# Minibinder design against a DUF3836 domain protein

The target is a DUF3836 domain-containing protein from Bacteroides heparinolyticus.

Target sequence: MKTTVLFKAMVFAAMIMATAMNMKVKAQEENFITNEEVKNGLVTAKTIFKQEGSYLSKQFRYEFTYDEQNRLTGKQASKWNSIKEQWMPYYKITYTYGTEKIIMDYARWNEKHRAYDKDVQRSQYELNEENMPVAQKIYRQNAATHDWTLVSFNKKDRLANGWV

Starting binder sequence: MRIRRGPSIIVEVEVDDADLYYALFDAFAILNGGDVSIPFVLYPDFENPDPRVEYADGIVYIYTGTTDPEEALRRAEAILRLAEEIRRP

A model of the two together, with the target as the first chain:
């Protein structure tokens, strides 16, 4: 028998279960909605909402900045504080592009100091001649001395494919 | 993506860029209603069943809070789907 009647019955049952699970999963999967803001063809912000029945609650907001070559240079994340009814700074990432590297600096917002942390975490990607990442180095910066300490080193081939 | 059994099923996600693991932390927080502090660890604590995320050596560990493999994968897939939505403009 070339056609599997059991397979078609299983697909139909899965669709029925997905409808019932889709109501349950729909409440879980449809519990977020993304709104985008666009300027000059570039996404400048994304706002994430959680859908709770007929209500949308603000969760996260991301604001993006670009250089003159339209490369991403900044991502600023904010969390909604429902008590204050305000977007509160959460972290920022700064992107710097070199000839054979990409640098990403992550800084958390410190509410007590009302400033981003000075001891940023840097992810540095080394690129090959085809502009493919081949290594990742993670550094932590000492806020007082500005010295960098290497805290992680991963080769891209090892992470993705193992050593050859 | 791999599953590690234990007191809570852990879904292991290989991550090759920082945009993805920062997005996974945010997605976990959104879907589980929590706050993710700095999840970078030297040694993942596989015996602690508390729902959370940890990162070590190119892997994000999603502690799903369940021992049911199908439910664990559903939870991890929802986190991954949301993370992919927010990782980049």
């Amino acid at each position: 028998m070339k056609t599997t009647v059991l397979f078609k019955a299983m697909v139909f049952a899965a669709m029925i279960m997905a409808t019932a699970m889709n109501m349950k999963v729909k409440a879980q999967e449809e519990n977020f909605i993304t709104n985008e803001e666009v300027k000059n063809g570039l996404v400048t912000a994304k706002t994430i909402f959680k859908q709770e029945g007929s209500y949308l609650s603000k969760q996260f907001r991301y604001e993006f900045t670009y250089d003159e070559q339209n490369r991403l240079t900044g991502k600023q994340a904010s969390k909604w504080n429902s008590i204050k009814e305000q977007w509160m700074p959460y972290y920022k990432i700064t992107y710097t592009y070199g000839t054979e590297k990409i640098i990403m600096d992550y800084a958390r917002w410190n509410e007590k100091h009302r400033a981003y942390d000075k001891d940023v975490q840097r992810s540095q990607y080394e690129l090959n001649e085809e502009n493919m990442p081949v290594a990742q180095k993670i550094y932590r910066q000492n806020a007082a001395t500005h010295d960098w300490t290497l805290v992680s080193f991963n080769k891209k081939d090892r992470l993705a494919n193992g050593w050859v | 993506m791999r599953i590690r059994r234990g007191p809570s099923i852990i879904v292991e996600v290989e991550v090759d860029d920082a945009d993805l693991y920062y997005a996974l932390f945010d997605a976990f927080a959104i879907l589980n209603g929590g706050d993710v502090s700095i999840p970078f660890v030297l040694y993942p604590d596989f015996e602690n069943p508390d729902p959370r995320v940890e990162y070590a050596d190119g892997i994000v560990y999603i502690y799903t809070g369940t021992t049911d493999p199908e439910e664990a994968l559903r939870r991890a897939e929802a986190i991954l789907r949301l993370a992919e939505e927010i990782r980049r403009p």

None of these binders has been made or assayed, so all structures and outcomes are computed predictions.

## 1. D26->E/R88->Q

This pair is strongly disfavored by the calculation. In the starting binder, D26 on helix 1 lies against target F60 and Y91 and hydrogen-bonds to Y62 and Y91, while R88, near the C-terminus, bonds to target K46 through its backbone. The variant has no reliable bound model. Glutamate may overreach the tyrosine hydroxyls, but either substitution could be responsible. The starting sequence remains the working design.

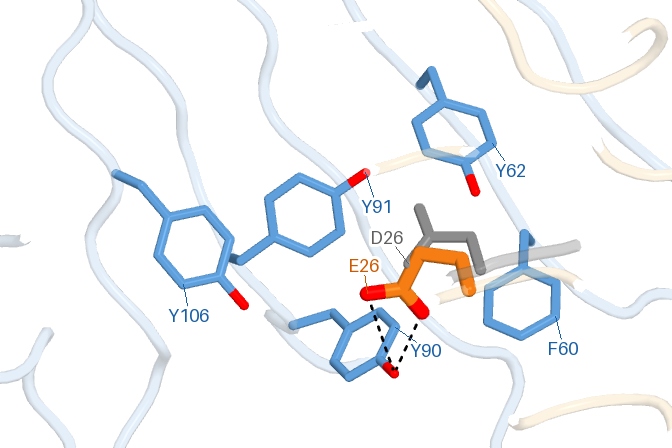
D26->E near target F60, Y62 and Y91, with the old side chain in gray, the new one in orange and target residues in blue. The close-ups each come from a single predicted structure, whose polar contacts are dashed; some don't hold up in repeat predictions, and the text doesn't count them.

## 2. D26->F

On its own, D26->F is computed to be highly unfavorable and is dropped. The binder cannot be placed on the target with confidence. Phenylalanine might seem suited to aromatic neighbors, but it is bulkier than aspartate and cannot accept hydrogen bonds from target Y62 and Y91. The site probably needs a compact polar group.

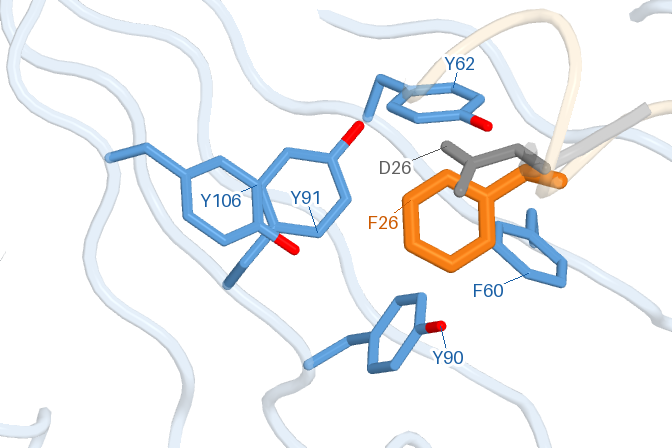
D26->F laid onto the earlier design's pose, near target F60, Y62 and Y91.

## 3. A18->D

The calculation disfavors A18->D, so alanine stays. A18, on helix 1, touches target M104 and makes a backbone hydrogen bond to Y125. Aspartate keeps both, rests against Y125 and adds hydrogen bonds to target S123, Y125 and Q136. Elsewhere, binder L42 reaches target V151. These gains do not explain the result, though stripping water from a carboxylate beside methionine may cost more than the new bonds repay.

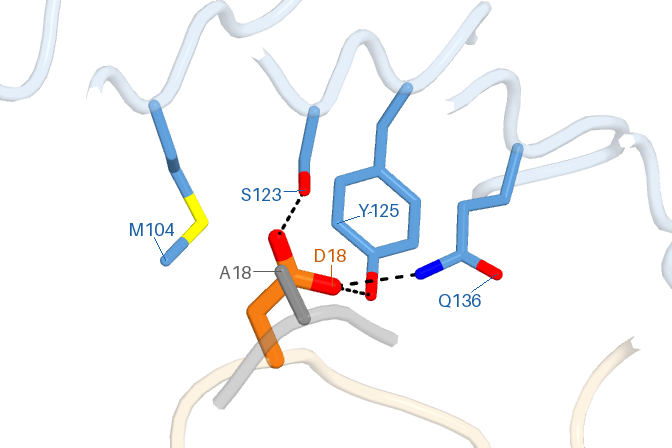
A18->D among target M104, S123, Y125 and Q136.

## 4. P89->R

P89->R is heavily disfavored by the calculation and is not kept. The binder's terminal proline nestles against target V43, F64 and L72, with its backbone hydrogen-bonded to K46. Arginine leaves no dependable model of the complex. A long, charged side chain is presumably a poor replacement for a small, rigid ring in this hydrophobic patch.

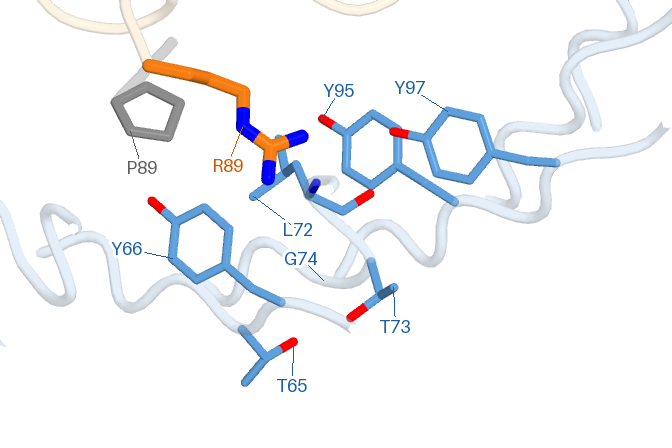
P89->R laid onto the earlier design's pose, with target Y66, L72, Y95 and Y97.

## 5. L31->I

L31->I is computed to be favorable and enters the working design. L31, on helix 1, only grazes target Q28 and F32. Isoleucine settles against the F32 ring, and the binder shifts on the target. Branching closer to the backbone may put nonpolar surface where the ring can reach it, although the overall movement could also contribute.

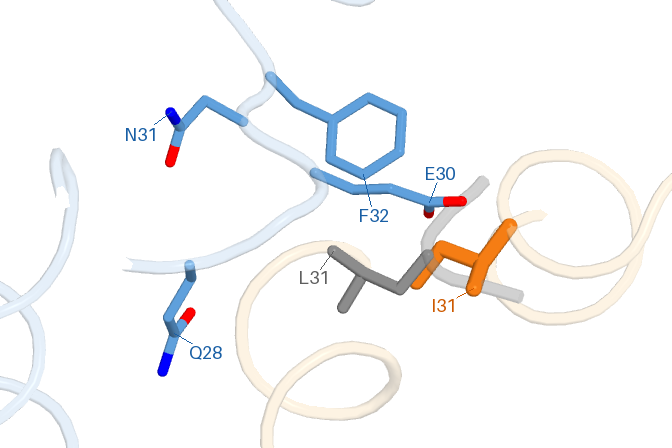
L31->I beside target Q28, E30, N31 and F32.

## 6. P89->R with I31 in place

Repeated on the new working design, P89->R is again computed to be very unfavorable. Proline here contacts target Y66 as well as V43, F64 and L72, and retains its backbone bond to K46. With arginine, no trustworthy pose emerges, which suggests that I31 cannot compensate for disturbing this anchor. P89 stays.

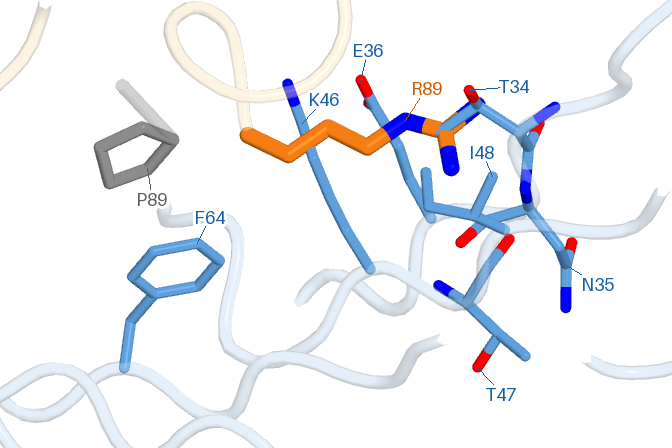
P89->R laid onto the earlier design's pose, with target E36, K46, I48 and F64.

## 7. I31->V

The calculation is essentially indifferent to I31->V, and the working design keeps isoleucine. Valine still meets target F32, while binder I86 loses its contact with target I48. Valine and isoleucine both branch at the beta carbon, so that shape may matter more here than side-chain length.

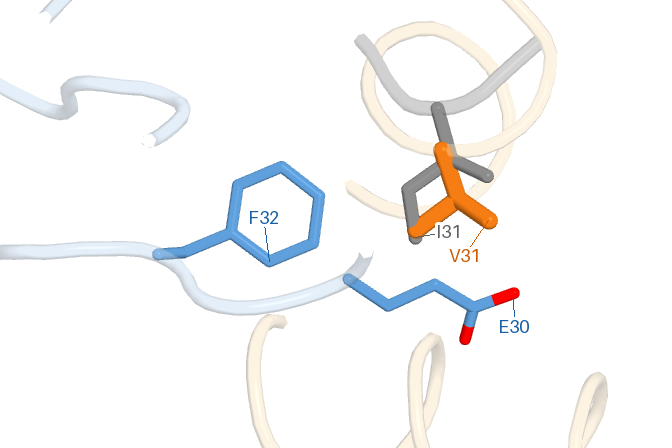
I31->V next to target E30 and F32.

## 8. D26->G/E85->H

Together, these substitutions are strongly disfavored by the calculation, and neither is retained. Glycine removes the side chain that bonds to target Y62 and Y91, and tends to loosen a helix. Histidine replaces E85 on helix 2, which hydrogen-bonds to target T34 and, through its backbone, to K46. The variant's placement is too uncertain to interpret. The result fits a need for aspartate at 26, but the effect of E85->H cannot be separated out.

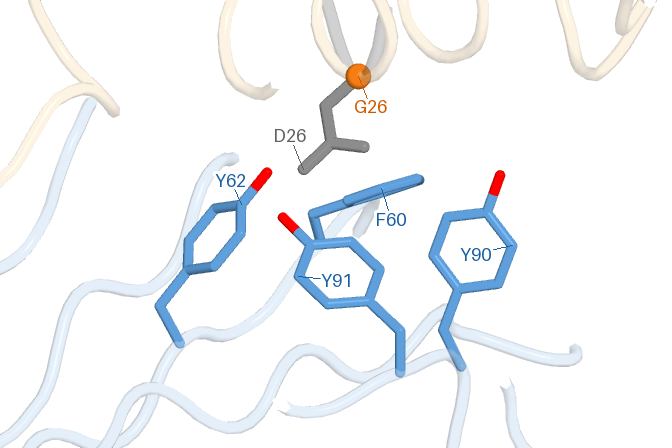
D26->G laid onto the earlier design's pose, near target F60, Y62, Y90 and Y91.

## 9. A29->V/I38->K

The calculation favors this pair, and both substitutions join I31 in the working design. A29, on helix 1, has no persistent target contact, whereas valine reaches target F60, the ring that D26 also touches. In the loop that follows, I38 only brushes target R140, and lysine makes no lasting contact. Binder Y55 also gains a hydrogen bond to target N154.

Valine plausibly fills a gap beside F60, and lysine may suit an exposed loop better than isoleucine. Neither appears alone, so the credit belongs to the pair.

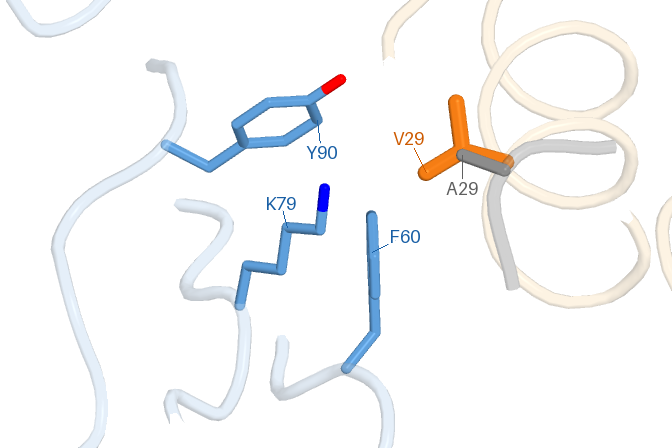
A29->V near target F60, K79 and Y90.

## 10. A18->K/D19->K

The double lysine variant is computed to be far less favorable than the working design and is discarded. At the start of helix 1, A18 sits against target M104 and Y125, with a backbone bond to Y125, and D19 both touches and hydrogen-bonds to target Y95. No credible bound arrangement is found for the variant. Charge at 18, loss of the carboxylate at 19, or positive charge opposing the helix dipole could each contribute.

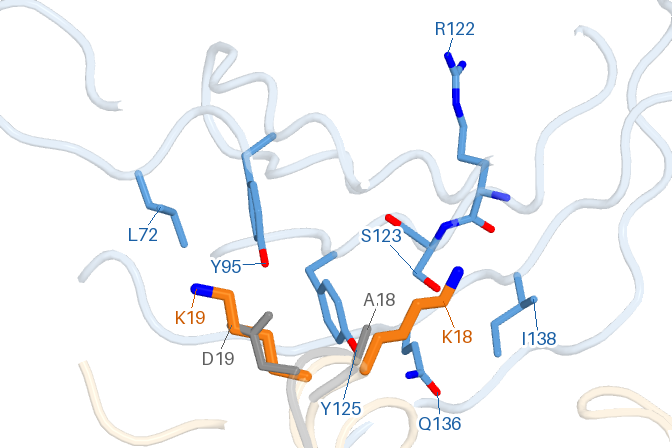
A18->K/D19->K laid onto the earlier design's pose, near target Y95, S123, Y125 and Q136.

## 11. E14->L

E14->L is computed to be about neutral and is not adopted. Glutamate, on binder strand 2, has no stable contact with the target, while leucine reaches target W163. That tryptophan lies almost at the end of the target chain and may be too mobile to reward extra hydrophobic contact.

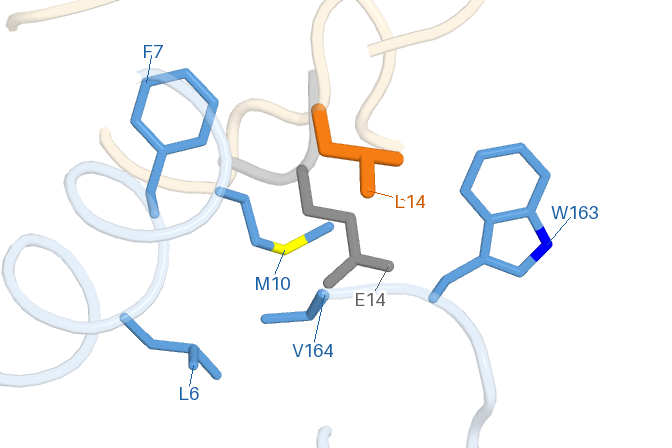
E14->L near target F7, M10, W163 and V164.

## 12. R52->G

R52->G is disfavored by the calculation, so arginine remains. Neither residue at this position on binder strand 3 makes a steady target contact. With glycine, however, the pose moves, binder Y55 loses its hydrogen bond to target N154, and binder P89 leaves target V43. The effect is probably indirect, with glycine making the strand that carries Y55 more flexible.

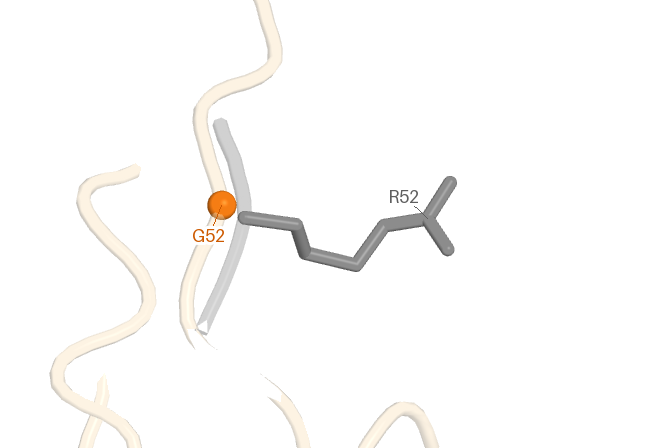
R52->G, with no target residue close enough to be drawn.

## 13. E77->R

The calculation registers little change for E77->R, and the working design keeps glutamate. Neither side chain engages the target consistently from this spot on helix 2, which may be why reversing the charge is tolerated. Binder D16 gains a backbone hydrogen bond to target Y125, without evident benefit.

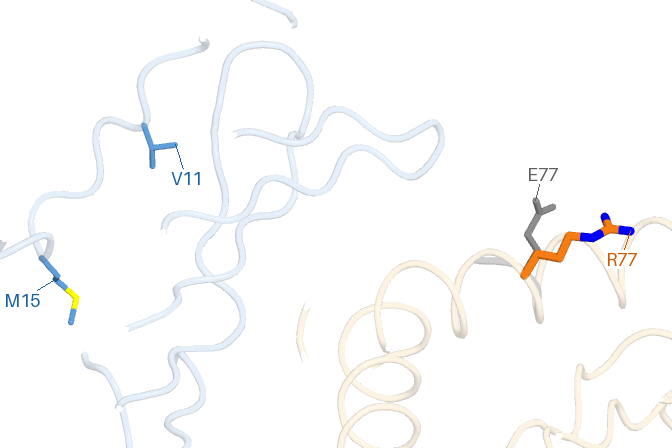
E77->R near target V11 and M15.

## 14. L80->F

L80->F is neither favored nor disfavored to any real degree, and leucine stays. L80, on helix 2, has no regular target partner, but phenylalanine meets target M15 and the pose shifts. Binder D16 gains backbone bonds to target Y125 and Q136, and binder P89 reaches target Y66. Meanwhile, binder Y21 loses target I138, and binder Y55 loses its bond to target N154. The gains and losses may simply cancel.

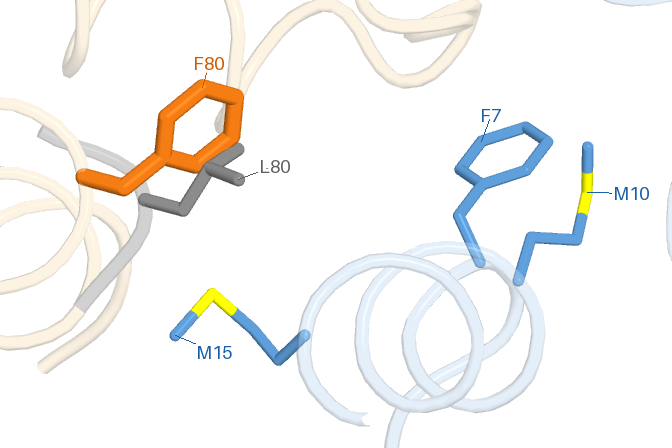
L80->F near target F7, M10 and M15.

## 15. A18->L

With A18->L, the computed outcome is much the same, so alanine is retained. Leucine keeps alanine's contacts with target M104 and Y125, including the backbone bond, and extends to target S123, Q124 and Q136. As the pose adjusts, binder Y21 trades its hydrogen bond with target S123 for one with Q121. Binder Y22 reaches target M104, and the binder D16 backbone bonds to target Q136. Since a larger side chain can be accommodated, charge is a likelier reason than size for the earlier result with aspartate.

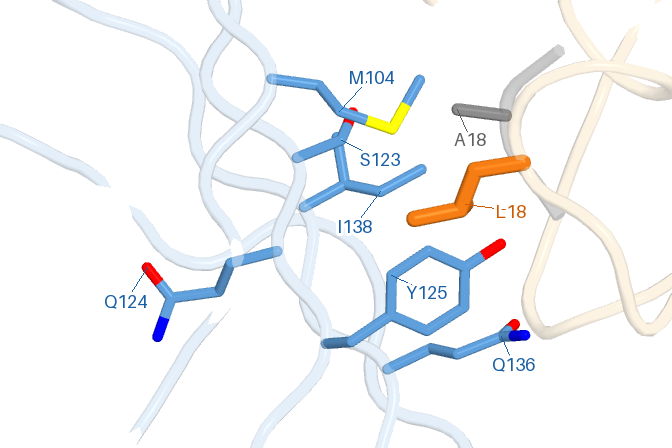
A18->L among target M104, S123, Q124, Y125 and Q136.

## 16. D16->F/E77->I

This pair is computed to make no clear difference and is not carried forward. D16, in the loop before helix 1, touches target W163. Phenylalanine also spreads across target Y125, P133, A135, Q136 and K156, with backbone bonds to Y125 and Q136. On helix 2, isoleucine reaches target A14, where E77 has no steady partner. The pose shifts, and binder Y21 loses target I138. The contacts do not show why so much added surface brings no predicted gain.

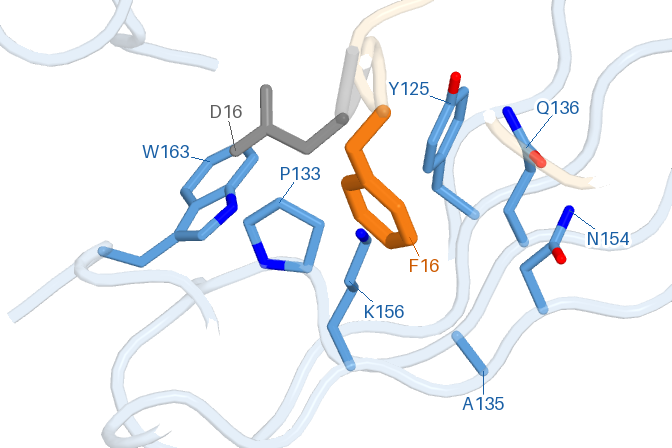
D16->F near target Y125, P133, A135, Q136, K156 and W163.

## The resulting design and what the target wants

The best design is the one from step 9, carrying A29->V/L31->I/I38->K. It is strongly favored over the start by the calculation, and its interface is predicted with confidence.

Final binder sequence: MRIRRGPSIIVEVEVDDADLYYALFDAFVIINGGDVSKPFVLYPDFENPDPRVEYADGIVYIYTGTTDPEEALRRAEAILRLAEEIRRP

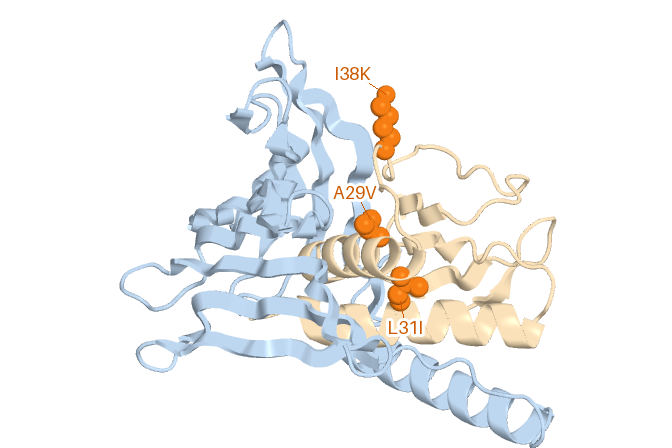
The final complex, with the target in pale blue, the binder in pale orange and side chains that differ from the start as orange spheres.

The predictions favor a binder whose helix 1 matches the aromatic residues on the target's strands with both polar and nonpolar partners. Aspartate is preferred at binder position 26, where it bonds to target Y62 and Y91. Nearby, branched hydrophobic residues suit the phenylalanines: isoleucine or valine at 31 for target F32, and V29, supported only together with K38, for target F60. Position 18 accepts an uncharged alanine or leucine against target M104 and Y125. At the C-terminus, the predictions favor keeping the compact P89 against target V43, F64 and L72, with backbone bonds from binder residues 85, 88 and 89 to target K46.

Other modelled contacts are not probed individually. Binder D19 bonds to target Y95, and binder D35 pairs with target Y90 and R108. Binder Y21, F40 and Y55 gather around target I138, while binder Y22 covers target I93 and Y106. Binder I30 and L82 add to the contact with target F32, and binder I86 rests against target I48 and Y62.

The predictions argue against replacing D26, placing arginine at 89, introducing charge at 18, or putting glycine in the strand at 52. They show no clear reward for added hydrophobic contact with the target's chain ends from binder positions 14, 77 or 80, or for a bulky ring at 16. A close fit on the target's strands appears to matter more than a larger contact area.